The target was an HTH hxlR-type domain-containing protein from Actinomycetes. Its binding site was a mostly helical surface on which exposed hydrophobic side chains were bordered by charged and polar ones.

The target sequence was: MPAPTAVPTVLAADLALPVTGADRAACPTTDVLRRVGDKWSVLVLVLLGRAPRRFSELQRAVEDISQRMLTRTLRSLEHDGLVSRTVFPTVPATVEYALTELGKSLLVPLSALADWSAVHGPAIQAARRAQG

The starting design, a 79-residue minibinder, had the sequence: SVLTEEEVNASFAKVAASLAEAMNKVRNGAFGGDDDDDVDEDGLTPRQRRVLNILRKLWDIALDLFDEYMSIIRRRRSS

Backbone model:
């Protein structure tokens, strides 16, 4: 099974950077994010699915994430084998985070779920309001 | 556009297929970890088990959303 070459998701494609609290609340895929118990892990995976990134780039890309929380999130994702950390021989040294092949493959079902929710979400949200 | 049970169910099949494929790839050992000295009783390394647990959580979320969306659609049809 070939690995995905890109992340074709509404979740990844529709997010402006930085991802604000308002963006998270207004996004049609909010149902998925709301149910994920570790919302920071999902956001970091999505951002790294778009490109490798440095710590400061990730922190700027996600509004309200603290340095401590981002550190914990990256360590957890690295421990699970979803994210790798690479040190490049520049002066000063450059450290980048990227998805592993496992991380990319996990993003596929996550993206499918997000896309499914985005297709049906507006009608469902309207029905929720009508219930009252 | 108008939601139907048939449309929601048919499009959900793609979600289920994607999750099943990811679980198969993990079980087949394509992503073996560096900290996996021994396999457990199910033949899984610790890394495989952790990733399968993540995929199971995603499946649970998908089912919960599916059930909620179907419930909402059925209520509007009844009213």
């Amino acid at each position: 099974m070939p690995a995905p070459t890109a992340v074709p998701t509404v979740l990844a494609a529709d997010l402006a950077l930085p991802v604000t609290g308002a963006d998270r609340a207004a996004c049609p895929t909010t149902d998925v994010l709301r149910r994920v118990g570790d919302k920071w892990s999902v956001l970091v995976l999505v951002l790294l699915g778009r490109a490798p990134r440095r710590f400061s780039e990730l922190q700027r890309a996600v509004e309200d994430i603290s340095q401590r929380m981002l550190t914990r999130t990256l360590r957890s994702l690295e421990h699970d084998g979803l994210v790798s950390r690479t040190v490049f021989p520049t002066v000063p040294a450059t450290v980048e985070y990227a998805l592993t092949e496992l991380g990319k493959s996990l993003l596929v079902p996550l993206s499918a779920l997000a896309d499914w929710s985005a297709v049906h979400g507006p009608a469902i949200q309207a029905a929720r309001r009508a219930q009252g | 556009s108008v939601l139907t049970e048939e449309e929601v169910n048919a499009s959900f099949a793609k979600v289920a297929a994607s999750l099943a494929e990811a679980m198969n790839k993990v079980r087949n050992g394509a992503f073996g970890g560096d900290d996996d000295d021994d396999v457990d009783e199910d033949g899984l390394t610790p890394r495989q088990r952790r990733v399968l647990n993540i995929l199971r959580k995603l499946w649970d979320i998908a089912l919960d959303l599916f059930d909620e969306y179907m419930s909402i659609i059925r209520r509007r049809r009844s009213s």

All structures and binding outcomes described here were predicted computationally, and none was measured in an assay.

The binder presented two helices. The first ran along the target's Pro109, Trp116 and His120, while the second extended from the target's His79 and Asp80, across a group of leucines, to its Arg35 and Arg128. Each candidate carried one or more binder substitutions and was compared with the current lead, initially the starting design, which it replaced only if it ranked higher.

Relative to the starting design, E68V was predicted to bind far worse. Glu68, in the binder's second helix, had formed salt bridges with the target's Arg35 and Arg128, and with valine there the complex could not be modelled reliably. A short, uncharged side chain cannot pair with either arginine, which probably explained the loss.

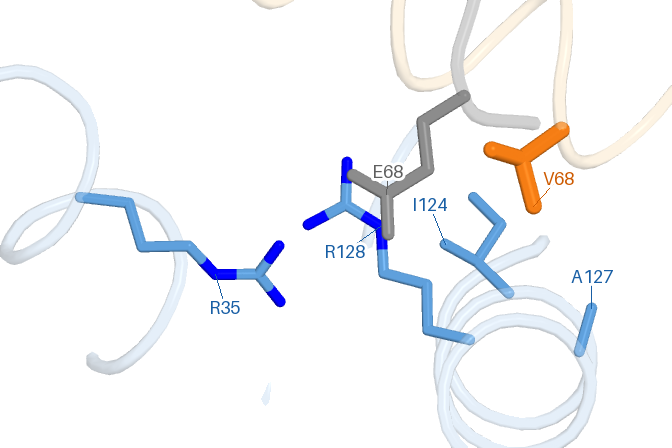
E68V beside target Arg35 and Arg128, with the old side chain in gray, the new one in orange and target residues in blue. Only one of the repeated predictions is pictured each time, with dashes for its possible hydrogen bonds; the text counts only contacts that most of the models share.

Introducing F31Y left the predicted affinity about the same, and the substitution was not kept. In the loop between the binder's helices, either ring rested against the target's Glu101, Leu102 and Ser105. The added hydroxyl made no new hydrogen bond, suggesting that the shared aromatic ring did the work.

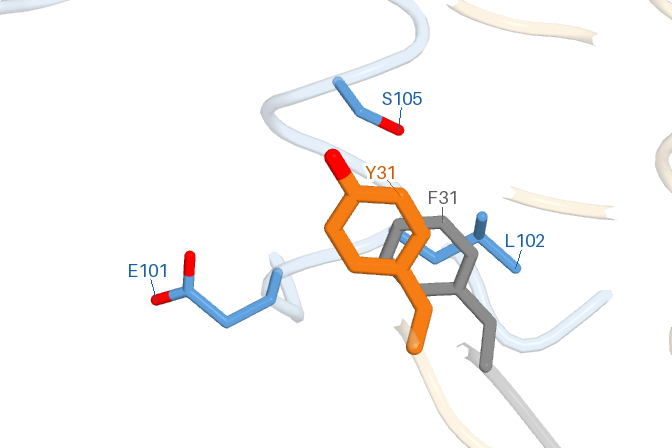
F31Y with target residues Glu101, Leu102 and Ser105.

The candidate combining D35E, R75W and R76F was expected to bind far less tightly than the current lead. The binder's loop residue Asp35 had no stable partner, but late in the second helix Arg75 had hydrogen-bonded to target Gln131 and Arg76 had touched target Ala127. No dependable pose emerged. Two aromatic groups may have suited this end of the helix poorly, although no substitution was tested separately.

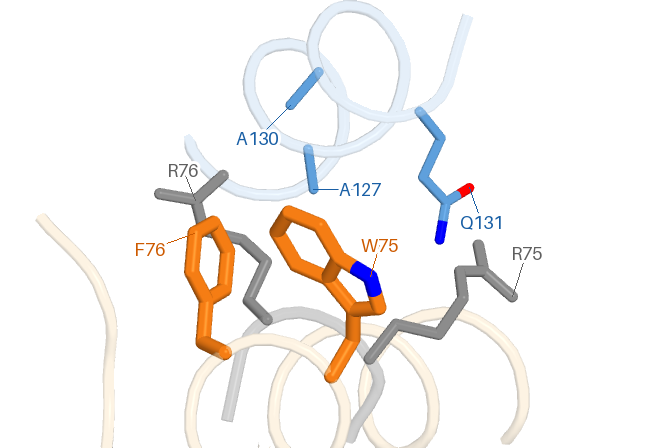
R75W and R76F near target Ala127, Ala130 and Gln131.

Introduced into the first helix, L19F was an improvement for predicted binding and gave the new lead. Both leucine and phenylalanine lay against target Pro109, and an aromatic face may complement a proline ring better than a branched chain does. Elsewhere, binder Lys25 reached target Ser105, while binder Arg75 lost its hydrogen bond to target Gln131.

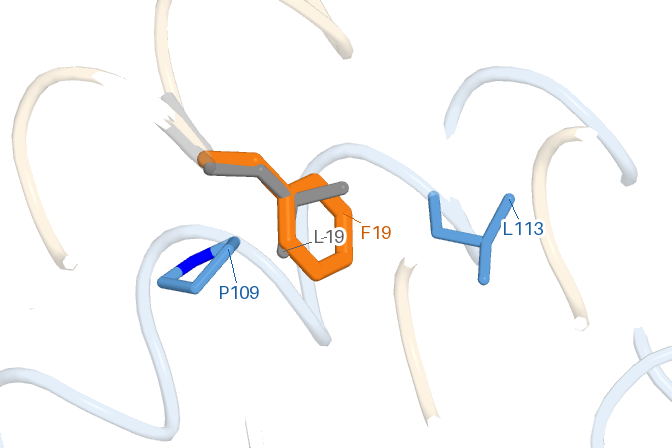
L19F beside target Pro109 and Leu113.

The combination of F19Y, R47W and L55I counted as a large loss in predicted binding. Binder positions 19 and 55 still met target Pro109 and Leu106, respectively. Trp47, in the second helix, kept the arginine's contact with target Asp80 but not Gly81, and binder Arg50 lost its hydrogen bond to the backbone of target His79. Removing positive charge beside an aspartate may have contributed.

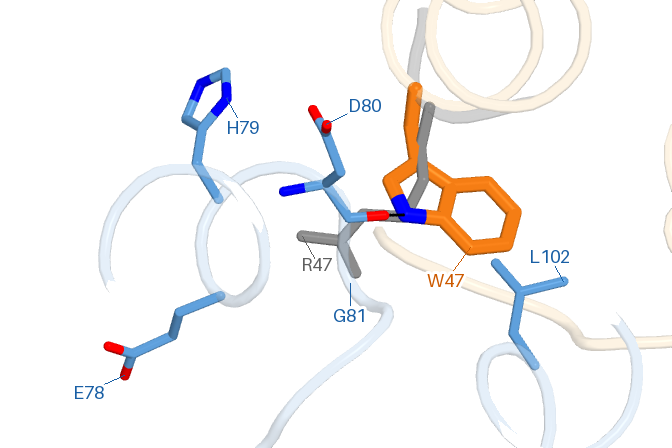
R47W with target His79, Asp80 and Gly81.

For S18W, I61W and E68Q, the computed change in binding was a large decrease. Binder Ser18 had touched target Pro109, and binder Ile61 had lain against target Arg35 and Val36, but the candidate could not be placed with confidence. Neutralizing binder Glu68 was a plausible cause, and the two tryptophans might also have crowded the interface.

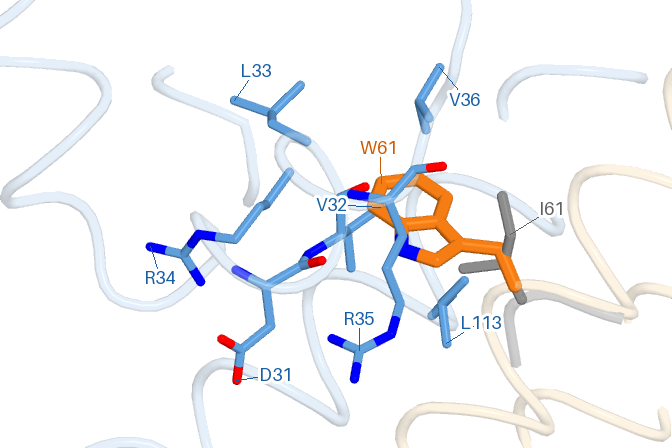
I61W laid onto the earlier design's pose, near target Val32, Arg35 and Val36.

Against the current lead, S11R, L65K and E68N gave far worse predicted binding. In the lead, binder Ser11 hydrogen-bonded to target Trp116 and His120, and binder Leu65 contacted target Asp31, Val32 and Arg35. The new arrangement was too uncertain to interpret, but adding a lysine while removing a glutamate probably made the binder less compatible with the target's arginines.

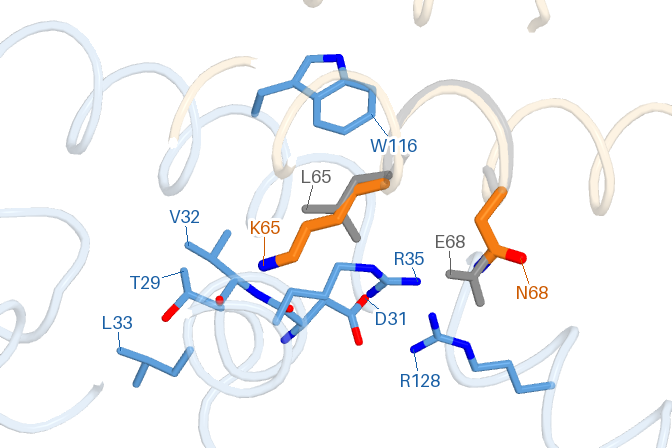
L65K and E68N superimposed on the earlier pose, with target Asp31, Arg35 and Arg128.

Introducing E68Q, Y69G and I72M into the second helix greatly decreased the predicted affinity. Gln68 offered only a hydrogen bond to target Arg128 in place of the salt bridges. Gly69 gave up the tyrosine's hydrogen bonds to target Asp31 and Ser117 and its packing against Trp116, His120 and Ile124, and glycine also tends to destabilize helices. Met72 added contact with target Ala123, evidently without compensating.

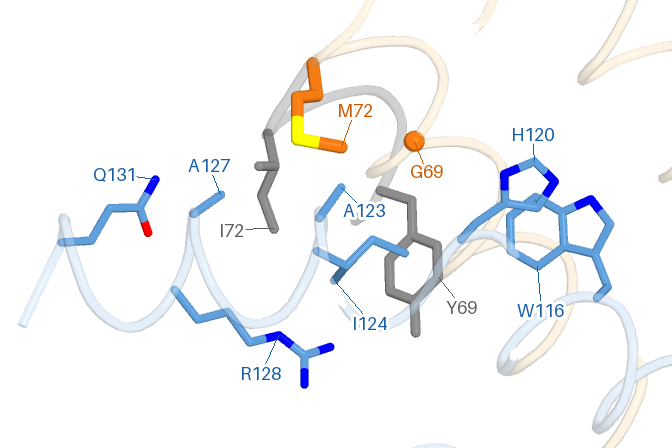
Y69G and I72M opposite target Trp116, His120, Ala123 and Ile124.

Taken together, L55N, L65F and F66E were expected to make binding much weaker. Asn55 only grazed target Leu106, against which the leucine had been seated, and Glu66 put a charge beside target Trp116. Phe65 also reached that tryptophan, but binder Val8 lost its backbone hydrogen bond to it. Polar groups on this hydrophobic face were one possible cause.

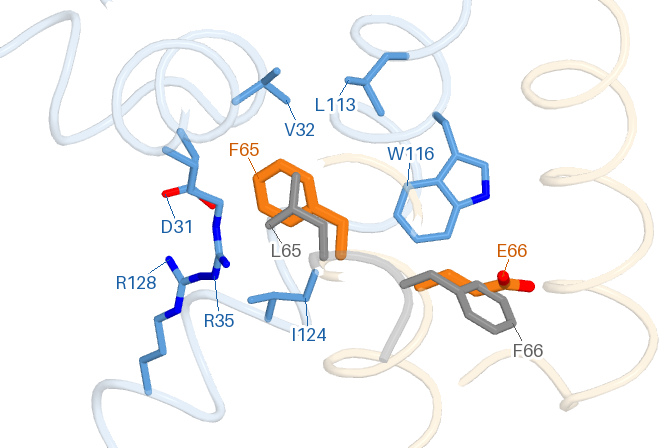
L65F and F66E near target Val32, Arg35 and Trp116.

In this binder, S11T, V51Y and L65F were a setback for predicted binding. Thr11 preserved the serine's hydrogen bonds, and Tyr51, in the second helix, added others to target Ser105 and the backbone of Leu106. Phe65 again reached target Trp116, while binder Tyr69 lost its hydrogen bond to target Asp31. The added contacts may have come at the expense of a better existing fit.

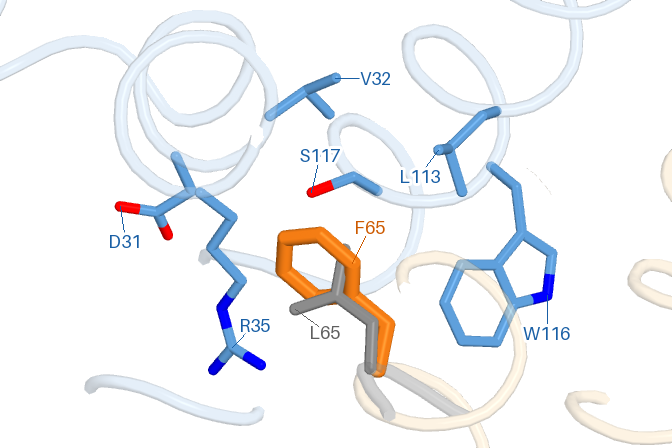
L65F with target Asp31, Val32, Arg35 and Trp116.

The set V8S, R50F and R75Q was judged far poorer for predicted binding. In the first helix, Ser8 lost the valine's hold on target Trp116 and His120. In the second, Phe50 touched target Asp80 but could supply neither the arginine's salt bridge to it nor the hydrogen bond to target His79. Either loss seemed more important than replacing binder Arg75, whose contact was already marginal.

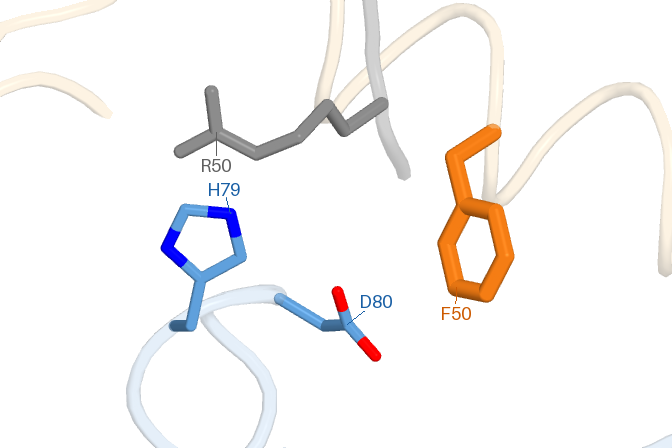
R50F beside target His79 and Asp80.

With F31Q, L65F and R76K, computed binding fell sharply. Gln31 no longer engaged target Leu102, Lys76 left target Ala127, and binder Leu3 lost target Ala123 and Ile124. Every candidate containing Phe65 had fared worse despite its contact with target Trp116, hinting that the ring was too bulky, although it was never examined alone.

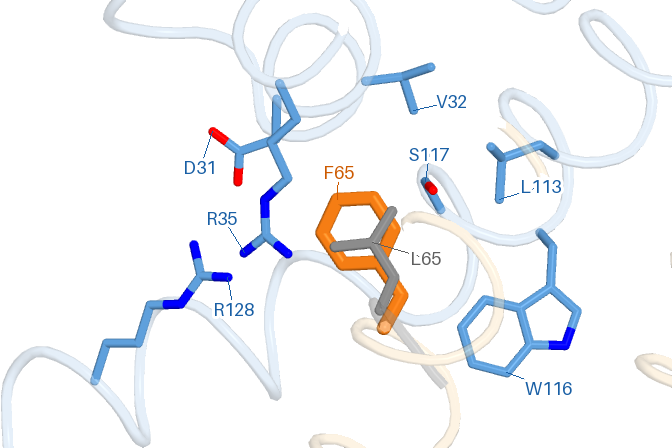
L65F among target Val32, Arg35, Leu113 and Trp116.

Compared with the current lead, S18A, A22N and F66R were predicted to bind better, and all three were carried forward. In the first helix, Ala18 and Asn22 maintained contact with target Pro109, and the asparagine amide added a hydrogen bond to target Ser105. Arg66 lay against target Trp116 as the phenylalanine had, possibly benefiting from the attraction between a cation and an aromatic ring. The gain could not be assigned to any one substitution.

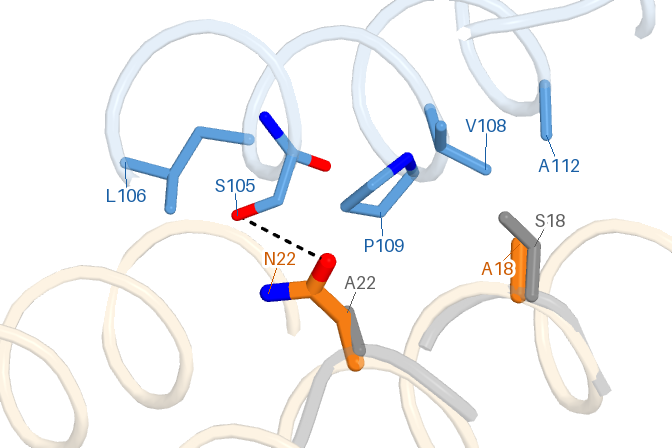
S18A and A22N near target Ser105 and Pro109.

Introducing I61V, L65I and R76A into the second helix increased the predicted affinity, and this candidate became the lead. The smaller Val61 still contacted target Arg35 and Val36. Ile65 retained target Asp31, Arg35 and Trp116 and recovered Val32, whereas Ala76, like the arginine before it, scarcely reached the target. Compact branched side chains may have fitted this patch more closely, although their separate effects were unresolved.

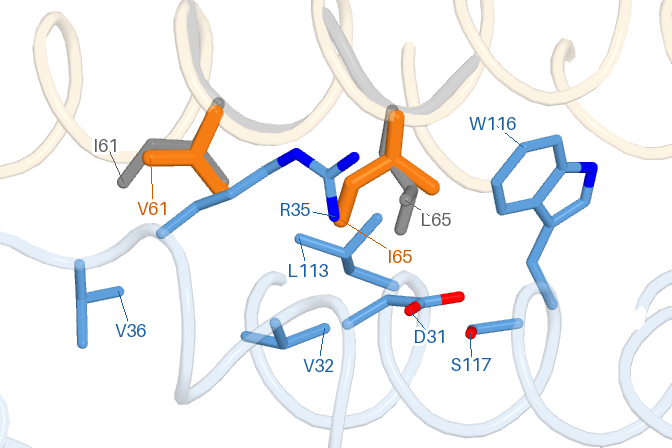
I61V and L65I with target Val32, Arg35, Val36 and Trp116.

Taken alone, V61Y was expected to bind less tightly than the current lead. The tyrosine contacted target Val36 and Gly37 but no longer Arg35, and the binder's Ile65 and Tyr69 both lost their packing against target Asp31. The large ring probably disturbed the seating of the following helical turns.

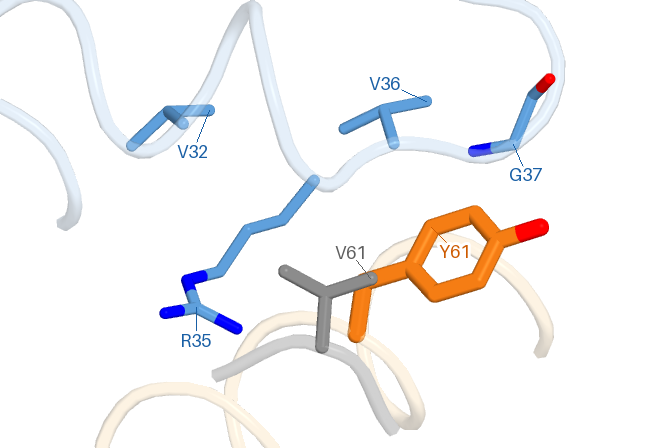
V61Y beside target Arg35, Val36 and Gly37.

Placed in the lead, A18W, F19Y and E68W were a severe setback for predicted binding. They enlarged two binder residues facing target Pro109 and removed the carboxylate paired with target Arg35 and Arg128. No trustworthy complex was obtained. Given the result for E68V, losing that charge may have been sufficient.

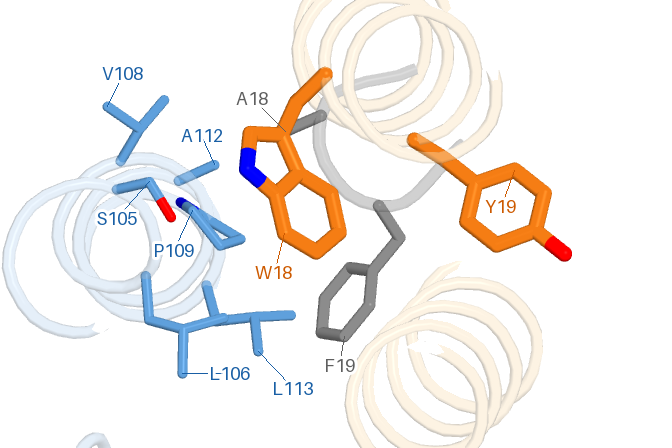
A18W and F19Y near target Val108, Pro109 and Ala112.

The combination of V8I, F12R and F31L amounted to a heavy loss in predicted binding. Binder Val8 and Phe12 had both rested on target Trp116, while binder Phe31 had covered target Glu101, Leu102 and Ser105. Removing two aromatic rings may have weakened both patches, but without a reliable pose the contacts could not settle the cause.

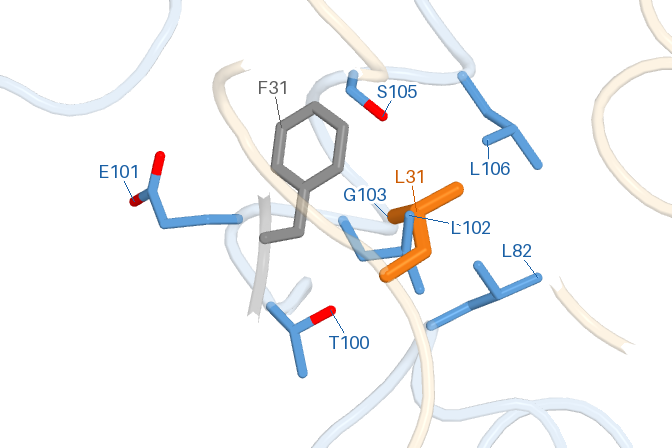
F31L overlaid on the earlier pose, with target Glu101, Leu102 and Ser105.

For L3D, F31Y and I65K, the computed effect on binding was a decrease. Near the binder's amino terminus, Asp3 hydrogen-bonded to target His120 but gave up Ala123 and Ile124, while Tyr31 preserved the loop's contacts. Lys65 formed a salt bridge with target Asp31, yet it approached the like charge of target Arg128, and binder Glu68 lost its pairing with target Arg35. The new ion pair thus appeared to disrupt an existing network.

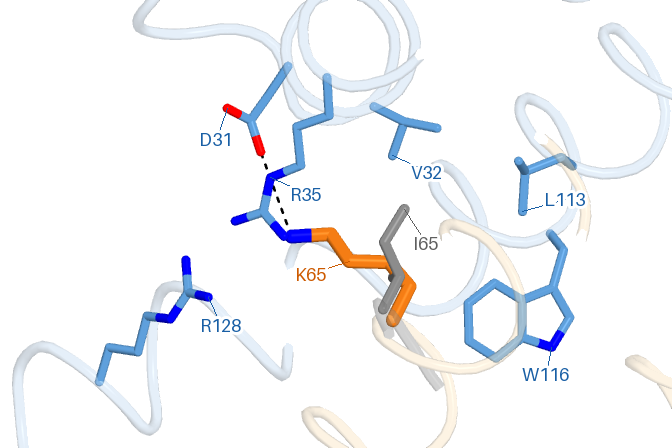
I65K among target Asp31, Arg35 and Arg128.

Relative to the current lead, Y69L was predicted to bind far worse. Leucine still touched target Trp116 and His120 but lost Ile124 and could not hydrogen-bond to Asp31 or Ser117. Binder Val8 also parted from target Trp116. Hydrophobicity alone seemed insufficient at a position where tyrosine supplied both reach and a hydroxyl.

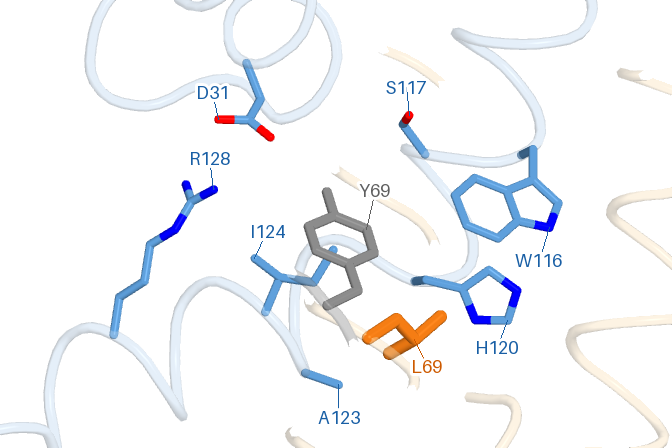
Y69L with target Asp31, Trp116, Ser117 and His120.

The best design therefore carried S18A, L19F, A22N, I61V, L65I, F66R and R76A. It was predicted to bind far better than the starting design, with a confidently modelled interface.

Its sequence was: SVLTEEEVNASFAKVAAAFAENMNKVRNGAFGGDDDDDVDEDGLTPRQRRVLNILRKLWDVALDIRDEYMSIIRRARSS

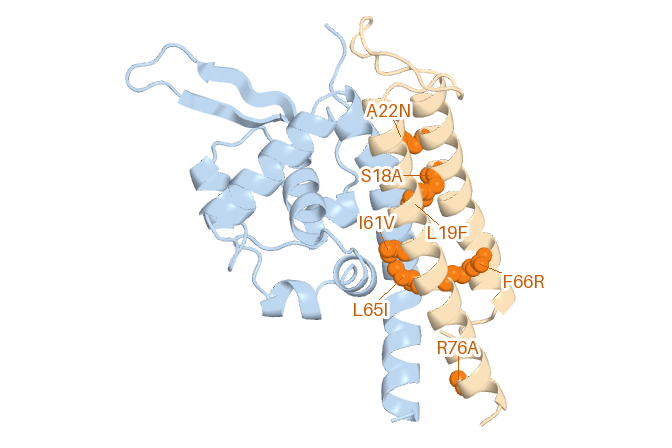
The final complex, with the target in pale blue, the binder in pale orange and side chains differing from the start as orange spheres.

Overall, the predictions favored a binder that combined hydrophobic packing with precisely placed polar groups. The clearest requirements, each supported by a single substitution, were a glutamate at binder position 68 to pair with target Arg35 and Arg128, and a tyrosine at 69 to link target Asp31 and Ser117. Nearby, positions 61 and 65 did best with compact aliphatic side chains. Phenylalanine was preferred to leucine at 19, against target Pro109, and either phenylalanine or tyrosine served at 31.

Less direct evidence, from combined substitutions, favored keeping the binder's Leu3, Val8 and Phe12 along the target helix bearing Trp116, and its Arg50 opposite target Asp80. It also supported a small residue at binder position 18, an asparagine at 22 facing target Ser105, and an arginine at 66 beside target Trp116. The predictions disfavored neutralizing position 68, shortening 69 or placing a large ring at 61, and candidates with phenylalanine or lysine at 65 consistently fared worse. New contacts did not improve predicted binding when the polar interactions of the binder's Glu68 or Tyr69 were lost in exchange.